# Designing a minibinder for a STAS domain-containing protein

The target is a STAS domain-containing protein.

Target sequence: MRIDLTQTDVHLVARLSGRMTFADHGLFRKMLDGIRSDGVKSCVFDLAGLDAIDSSGLGMLMLAIEDARKGGWSLTVANAVGPVRQLLQLSRLDQMLKVA

Starting binder sequence: SALERRRRENDEAVRENLRAFARMARAMGEPPEEYVRLMARPLYRQVARDEGDDSEEAVERVRRRIDALIPQVLREHAEEVARERS

The predicted pose of the binder on its target:
């Protein structure tokens, strides 16, 4: 997986591309920790480039939901398509976060 | 060793994933133990591959490692739920 970050003021866009699997856990955790330290108030995970997500990837999104609640910043997941969108719906993660 | 450090890092990452699975089960109204065990199954081979040995023997050793973490995570989750209700 690749993560491309764009921050404007207190608003962050994280563009996720490729496949989101267990091997990406360290990269993703590092990104989440950076959100907290960088004064971010809102974050959008743009999933347009994400081709696949497995159980660990869904777990990572749940970690992000928890971090957002604890840190008081907002999280939006945007542009999920195909199998990734279906898995977000089946896992009900789309009901636990803002979807665009 | 580098491998021992990798295994410790993977155990911590697995614990985070198992906690996330327990929270997802609660959100879905599913029994947390059954859901966590089901969602953990893909991790066995993924962790083994990440540690450099995806033989069936290595996958089985990883399975035992991860399965040993599940009861602890479930106890922690149950305690978390109880605190939220008090």
């Amino acid at each position: 997986m690749r993560i491309d970050l764009t921050q404007t003021d207190v608003h962050l866009v994280a563009r996720l591309s490729g496949r989101m699997t267990f091997a990406d856990h360290g990269l993703f955790r590092k990104m989440l920790d950076g959100i907290r330290s960088d004064g971010v108030k809102s974050c959008v995970f743009d999933l347009a480039g994400l081709d696949a997500i497995d159980s660990s990837g869904l777990g990572m999104l749940m970690l992000a939901i928890e971090d957002a609640r604890k840190g008081g910043w907002s999280l939006t997941v945007a542009n999920a398509v195909g199998p990734v969108r279906q898995l977000l719906q089946l896992s009900r993660l789309d009901q636990m976060l803002k979807v665009a | 060793s580098a491998l021992e450090r990798r295994r410790r890092e993977n155990d911590e990452a697995v614990r985070e994933n198992l906690r996330a699975f327990a929270r997802m089960a609660r959100a879905m109204g599913e029994p947390p133990e059954e859901y966590v065990r089901l969602m953990a199954r893909p991790l066995y081979r993924q962790v083994a591959r990440d540690e450099g040995d995806d033989s069936e023997e290595a996958v089985e050793r990883v399975r035992r490692r991860i399965d040993a973490l599940i009861p602890q995570v479930l106890r922690e989750h149950a305690e978390e739920v109880a605190r939220e209700r008090s």

Nothing here comes from an experiment: all structures and effects on binding are computed predictions.

## Around the target's D54, F22 and S55

Each round is compared with the incumbent, the best design so far. In the starting binder, Q46 on the second helix rests against the target's F22 and hydrogen-bonds to its D54. Does the swap Q46E weaken or strengthen the predicted association?

It does neither, and the incumbent stays. E46 brings a negative charge close to the target's D54, and the binder's R23 loses its salt bridge to the target's E66. Both look unfavourable, so the contacts do not explain the even result.

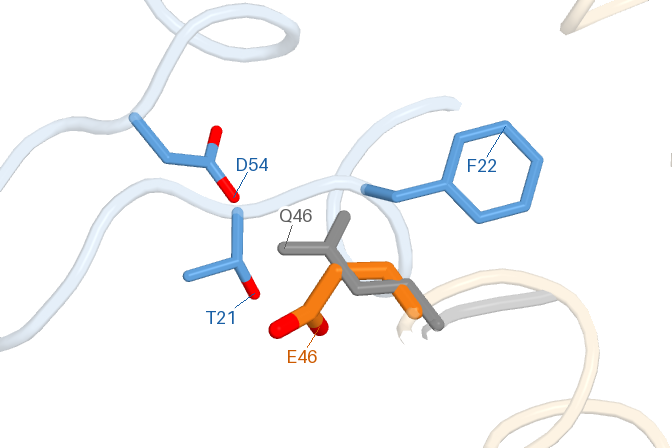
Q46E beside the target's T21, F22 and D54, with the old side chain in gray, the new one in orange and target residues in blue. Dashes in these pictures mark polar contacts in a single prediction; some don't hold up in repeat predictions, and the text doesn't count them.

The binder's A13, on the first helix, lies against the target's F22 and H25. Is A13F expected to enhance affinity, reduce it or leave it alone?

Predicted affinity falls sharply, and the swap is dropped. No reliable bound arrangement emerges, so there are no new contacts to read. A phenyl ring may need more room than alanine's methyl group occupies.

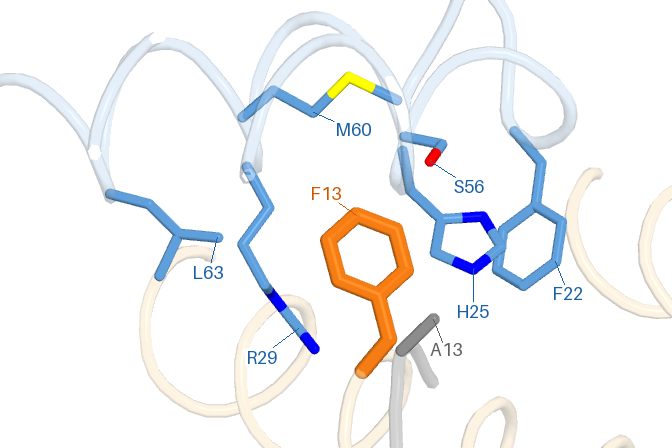
A13F with the target's F22, H25, R29, S56, M60 and L63.

Further along that helix, the binder's F21 touches the target's S55. Does F21L favour or disfavour binding in the model?

It strongly disfavours modelled binding and is set aside. The binder cannot be placed with confidence. The lone contact with S55 hardly explains so large an effect, and the ring may also support the binder's own fold.

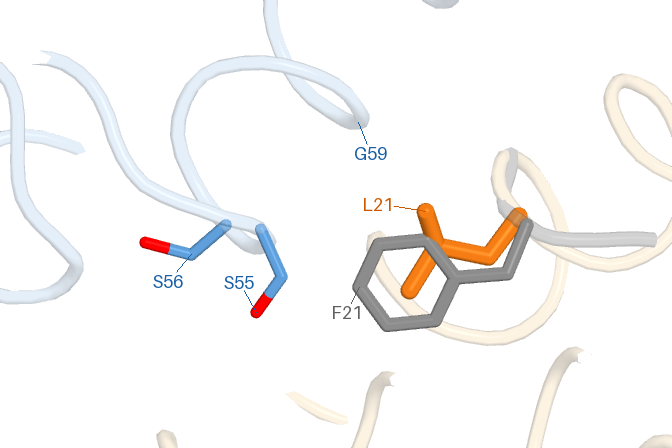
F21L near the target's S55, S56 and G59.

The binder's M39, on the second helix, also touches the target's S55 and shares a backbone hydrogen bond with it. Would M39I make the predicted association weaker or stronger?

Much weaker, so methionine stays. The model finds no dependable complex. Isoleucine branches right beside the backbone and may not fit where a slender, flexible methionine does.

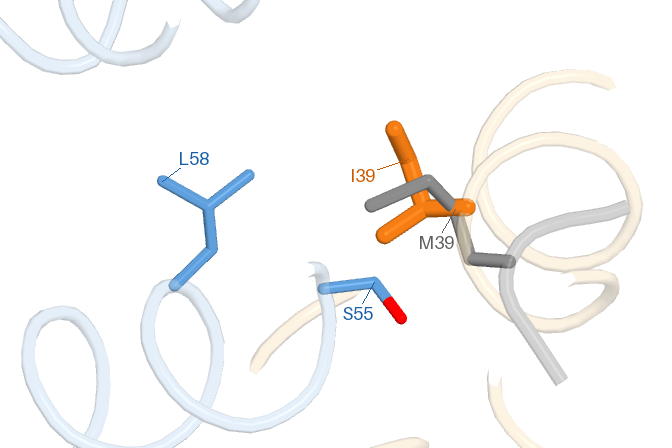
M39I next to the target's S55 and L58.

Back at the binder's Q46, which meets the target's F22 and D54, how would you class the predicted effect of Q46S: enhancing, reducing or neutral?

It is about neutral, and the incumbent holds. The short serine only grazes those two target residues. Glutamine's contacts therefore seem to contribute little in this design.

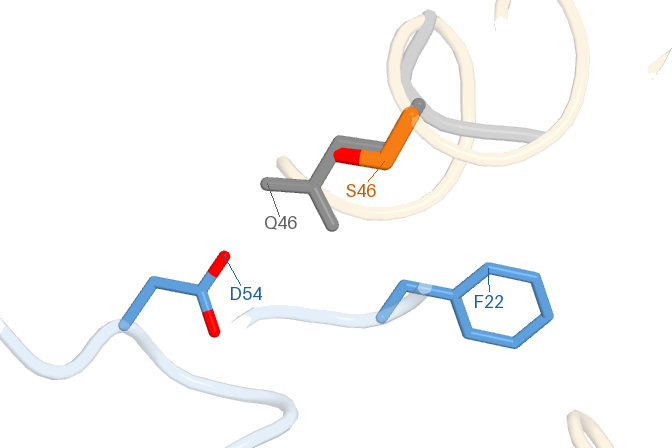
Q46S with the target's F22 and D54.

## Along the binder's first helix

The binder's R23 leans on the target's M62 and E66, forming a salt bridge with the latter. Is R23K predicted to help or hinder binding?

It does neither appreciably and is not adopted. K23 touches the same target residues without the salt bridge, which suggests that this exposed charge pair is dispensable.

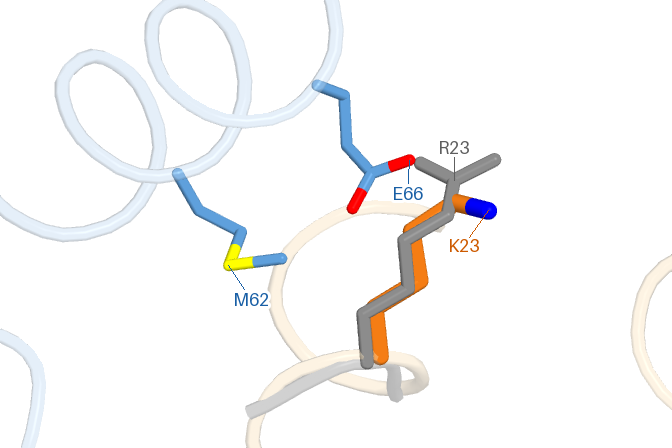
R23K alongside the target's M62 and E66.

The binder's N10 sits against the target's F22. Does N10H loosen or tighten the computed association?

It loosens it in the model, so asparagine remains. H10 still touches F22, and the binder's D50 gains a contact with the target's A23. These contacts do not account for the loss.

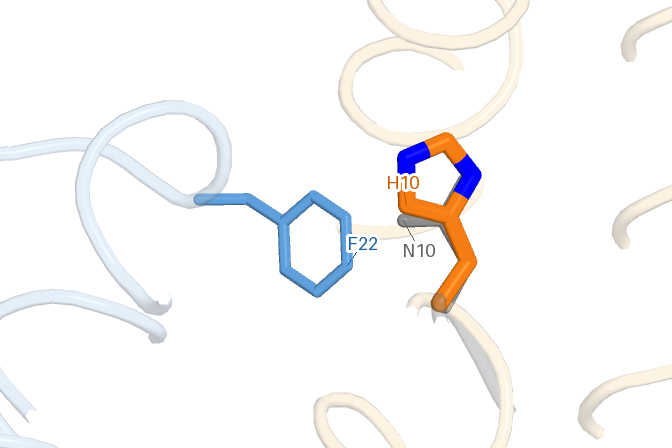
N10H beside the target's F22.

The binder's A20 nestles against the target's G59, M62 and L63. Where does A20H belong: with swaps predicted to raise affinity, lower it or leave it unchanged?

It lowers predicted affinity greatly and is discarded. No trustworthy placement of the binder results. Alanine probably lets the helix approach this largely nonpolar surface closely, whereas a bulky, polar ring would hold it away.

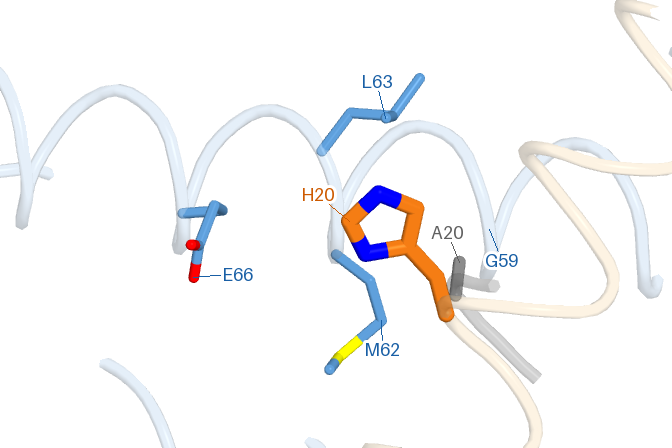
A20H facing the target's G59, M62, L63 and E66.

The binder's F21 touches the target's S55, its R23 meets the target's M62 and E66, and its L43, on the second helix, contacts the target's F22. Does F21I/R23K/L43N favour or disfavour predicted binding?

It disfavours it heavily in the model, and none of the swaps is kept. The complex is too uncertain to inspect. R23K was tolerated alone and F21L was not, making the lost ring a suspect, but F21I and L43N cannot be separated.

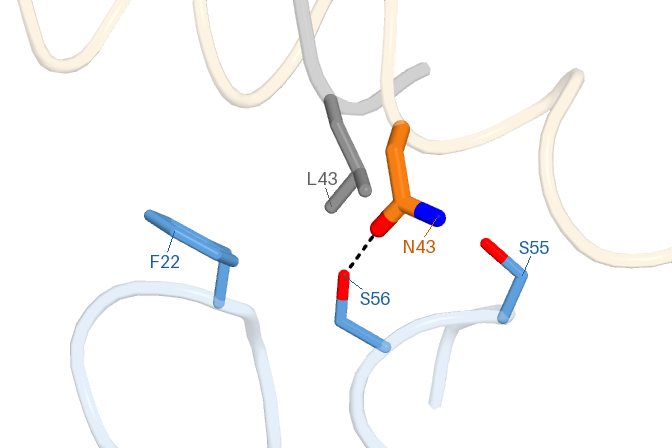
L43N with the target's F22, S55 and S56.

## Around the target's M62, L93 and M96

On the binder's first helix, M24 meets the target's L58, M62 and L93, and A27 touches the target's M96. The binder's L43 lies against the target's F22. Does M24F/A27R/L43M weaken or strengthen the modelled association?

It strengthens it in the model, and this variant becomes the incumbent. F24 lies among the target's M62, L93 and M96. R27 keeps the M96 contact despite nearing the target's positive R69, and M43 still touches F22.

Elsewhere, the binder's F21 reaches the target's G59 and M62, and its E30 forms a salt bridge with the target's R92. The binder's N17 lets go of the target's S56, and its A20 leaves the target's G59. The interface seems to have resettled, and this round alone cannot credit any one swap.

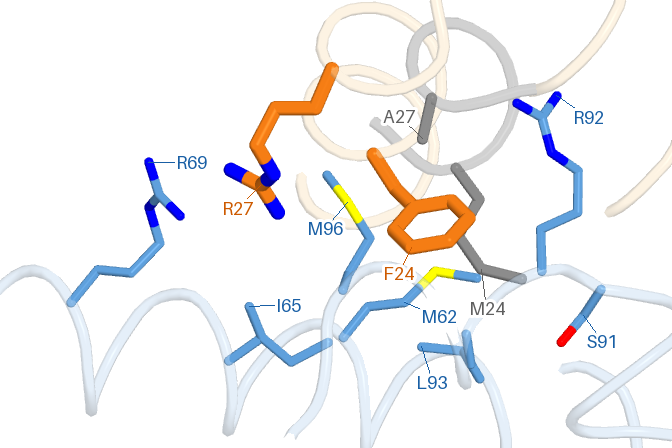
M24F and A27R with the target's M62, I65, R69, S91, R92, L93 and M96.

The binder's F24 now contacts the target's M62, L93 and M96. Is the reversal F24M expected to be affinity-enhancing, affinity-reducing or neutral?

It reduces predicted affinity, so F24 stays. Methionine reaches the same target residues, but a broad, rigid ring probably fills this hydrophobic patch better. This isolates a contribution from F24, while leaving those of R27 and M43 unknown.

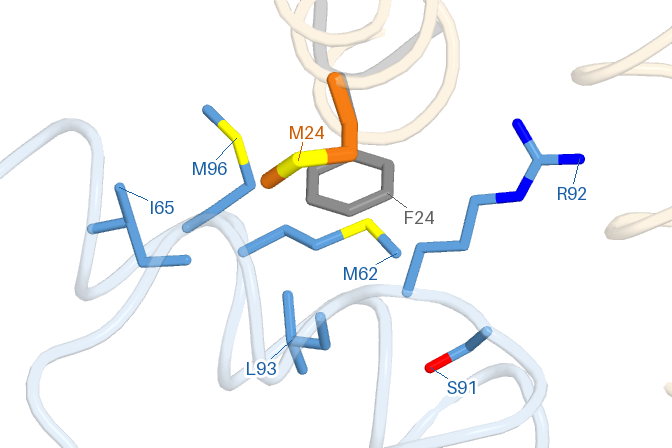
F24M among the target's M62, I65, S91, R92, L93 and M96.

## Beside the target's D54 to L58

In the incumbent, the binder's M39 touches the target's S55 and L58 and keeps its backbone hydrogen bond with S55. Does M39L work for or against predicted binding?

It works strongly against it in the model and is rejected. L39 retains the S55 interactions but loses L58. The binder's F21 gains a contact with S55, while its Q46 loses its hydrogen bonds to the target's D54 and S56. Together with M39I, this suggests that branched side chains fit poorly here.

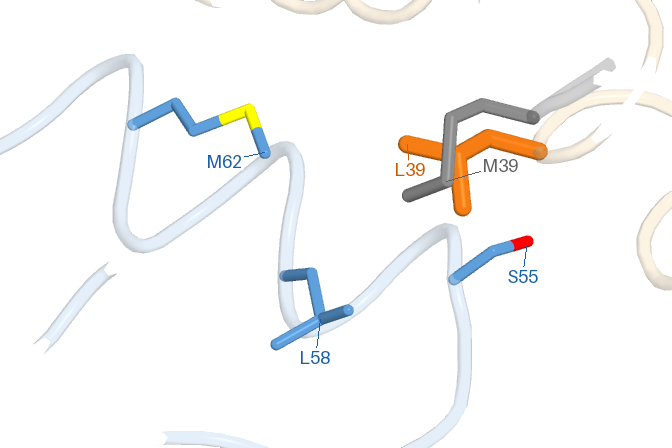
M39L near the target's S55, L58 and M62.

The incumbent's Q46 touches the target's D54 and hydrogen-bonds to both D54 and S56. In this setting, does Q46E weaken or strengthen the predicted association?

It strengthens the predicted association and joins the incumbent. E46 remains near the like-charged D54, but hydrogen-bonds to the target's S56 and to the backbone of S55 and S56. The binder's D50 picks up the target's A23, while its M39 loses some contact with S55.

Carboxylates are good partners for backbone NH groups at the start of a helix. The swap was neutral earlier, so the intervening changes may have brought those groups within reach.

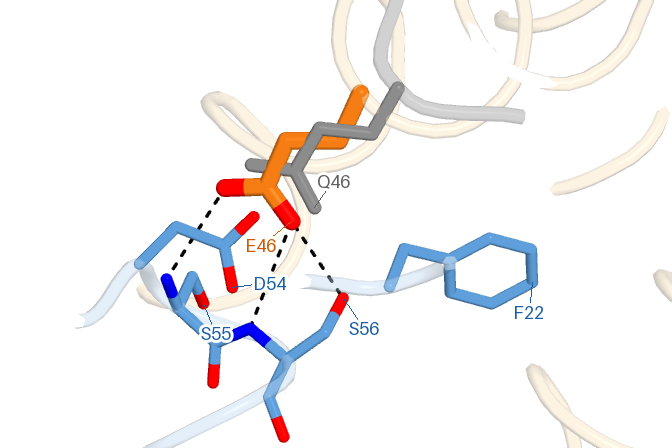
Q46E with the target's F22, D54, S55 and S56.

## Around the target's F22, H25 and L63

The binder's A13 still lies against the target's F22 and H25. Should A13F now be counted as raising, lowering or preserving predicted affinity?

Predicted affinity drops, though less severely than before, and alanine is kept. F13 touches both target residues, but the binder's E16 and N17 lose their hydrogen bonds to H25. The ring appears to crowd its neighbours, consistent with limited room in both rounds.

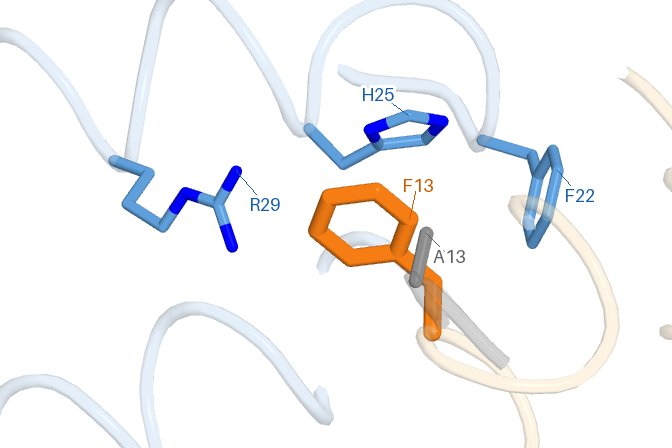
A13F beside the target's F22, H25 and R29.

The binder's N17, on the first helix, hydrogen-bonds to the target's H25. Does N17L favour or disfavour computed binding?

It favours computed binding and is carried forward. L17 gives up the hydrogen bond and settles among the target's F22, H25, S56, G59, M60 and L63. The binder's E16 loses some contact with H25, and its M43 leaves F22. This hollow is largely nonpolar, so burying leucine probably gains more than the hydrogen bond supplied.

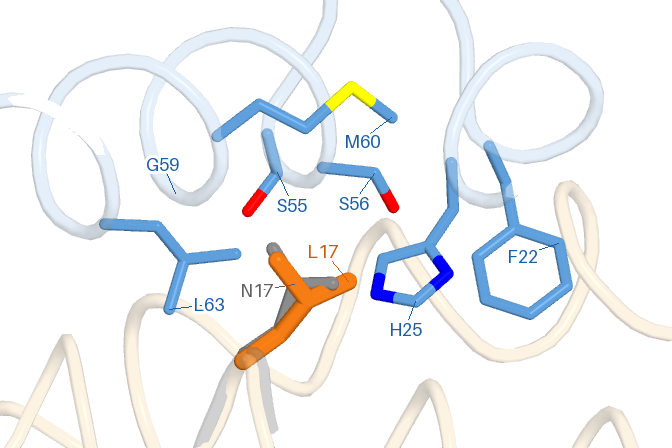
N17L surrounded by the target's F22, H25, S55, S56, G59, M60 and L63.

The binder's V47, on the second helix, rests on the target's F22. Does V47M make the modelled association weaker or stronger?

Neither to any clear degree, so the incumbent is unchanged. M47 keeps the F22 contact. The binder's M43 regains F22 and its R23 forms a salt bridge with the target's E66, but its E46 loses a hydrogen bond to the target's S56. These and other shifts may roughly cancel.

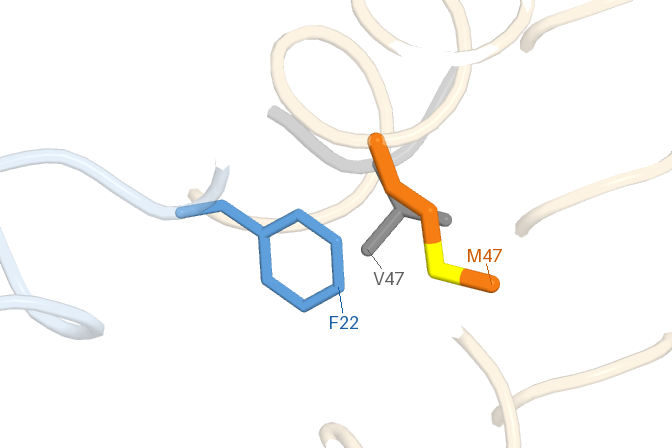
V47M against the target's F22.

The binder's A20 contacts the target's M62 and L63. Its R23 touches the target's E66 near the like-charged K70, and its M43 only brushes the target's S55 and S56. Is A20I/R23N/M43N predicted to enhance affinity, reduce it or have no effect?

Predicted affinity is greatly reduced, and all three swaps are dropped. I20 extends to E66, N23 scarcely reaches it, and N43 hydrogen-bonds to S55 and S56. Meanwhile, the binder's L17 loses the target's M60 and L63. Extra bulk at position 20 may lift the helix, which would agree with A20H, but no swap is isolated here.

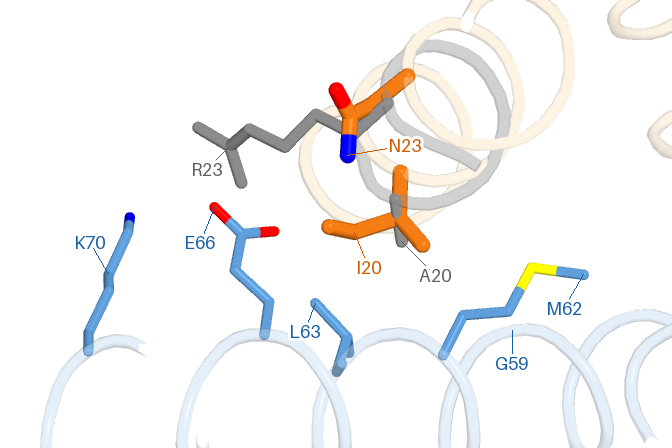
A20I and R23N with the target's G59, M62, L63, E66 and K70.

## The interface as a whole

The best design carries N17L/M24F/A27R/L43M/Q46E. It is predicted to bind far better than the starting design, with a confidently modelled interface.

Final binder sequence: SALERRRRENDEAVRELLRAFARFARRMGEPPEEYVRLMARPMYREVARDEGDDSEEAVERVRRRIDALIPQVLREHAEEVARERS

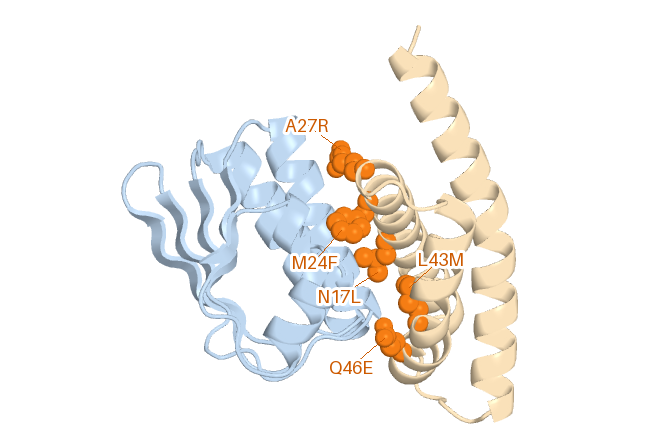
The whole final complex, with the target in pale blue, the binder in pale orange and the side chains that differ from the start as orange spheres.

The predictions favour two hydrophobic anchors on the binder's first helix: leucine at 17, in the hollow between the target's F22 and L63, and phenylalanine at 24, against the target's M62, L93 and M96. Around them, they favour small alanines at 13 and 20, the aromatic ring at 21 and asparagine over histidine at 10.

On the binder's second helix, they favour unbranched methionine at 39, beside the target's S55 and L58. Glutamate at 46 is favoured where it can hydrogen-bond around the target's S55 and S56. Binder positions 23 and 47 tolerate the conservative swaps tried, with no predicted gain.

The changes to avoid, according to the predictions, are added bulk at binder positions 13 and 20, branching at 39 and loss of the ring at 21 or 24. Close nonpolar fit appears to matter more to this target than any one exposed salt bridge.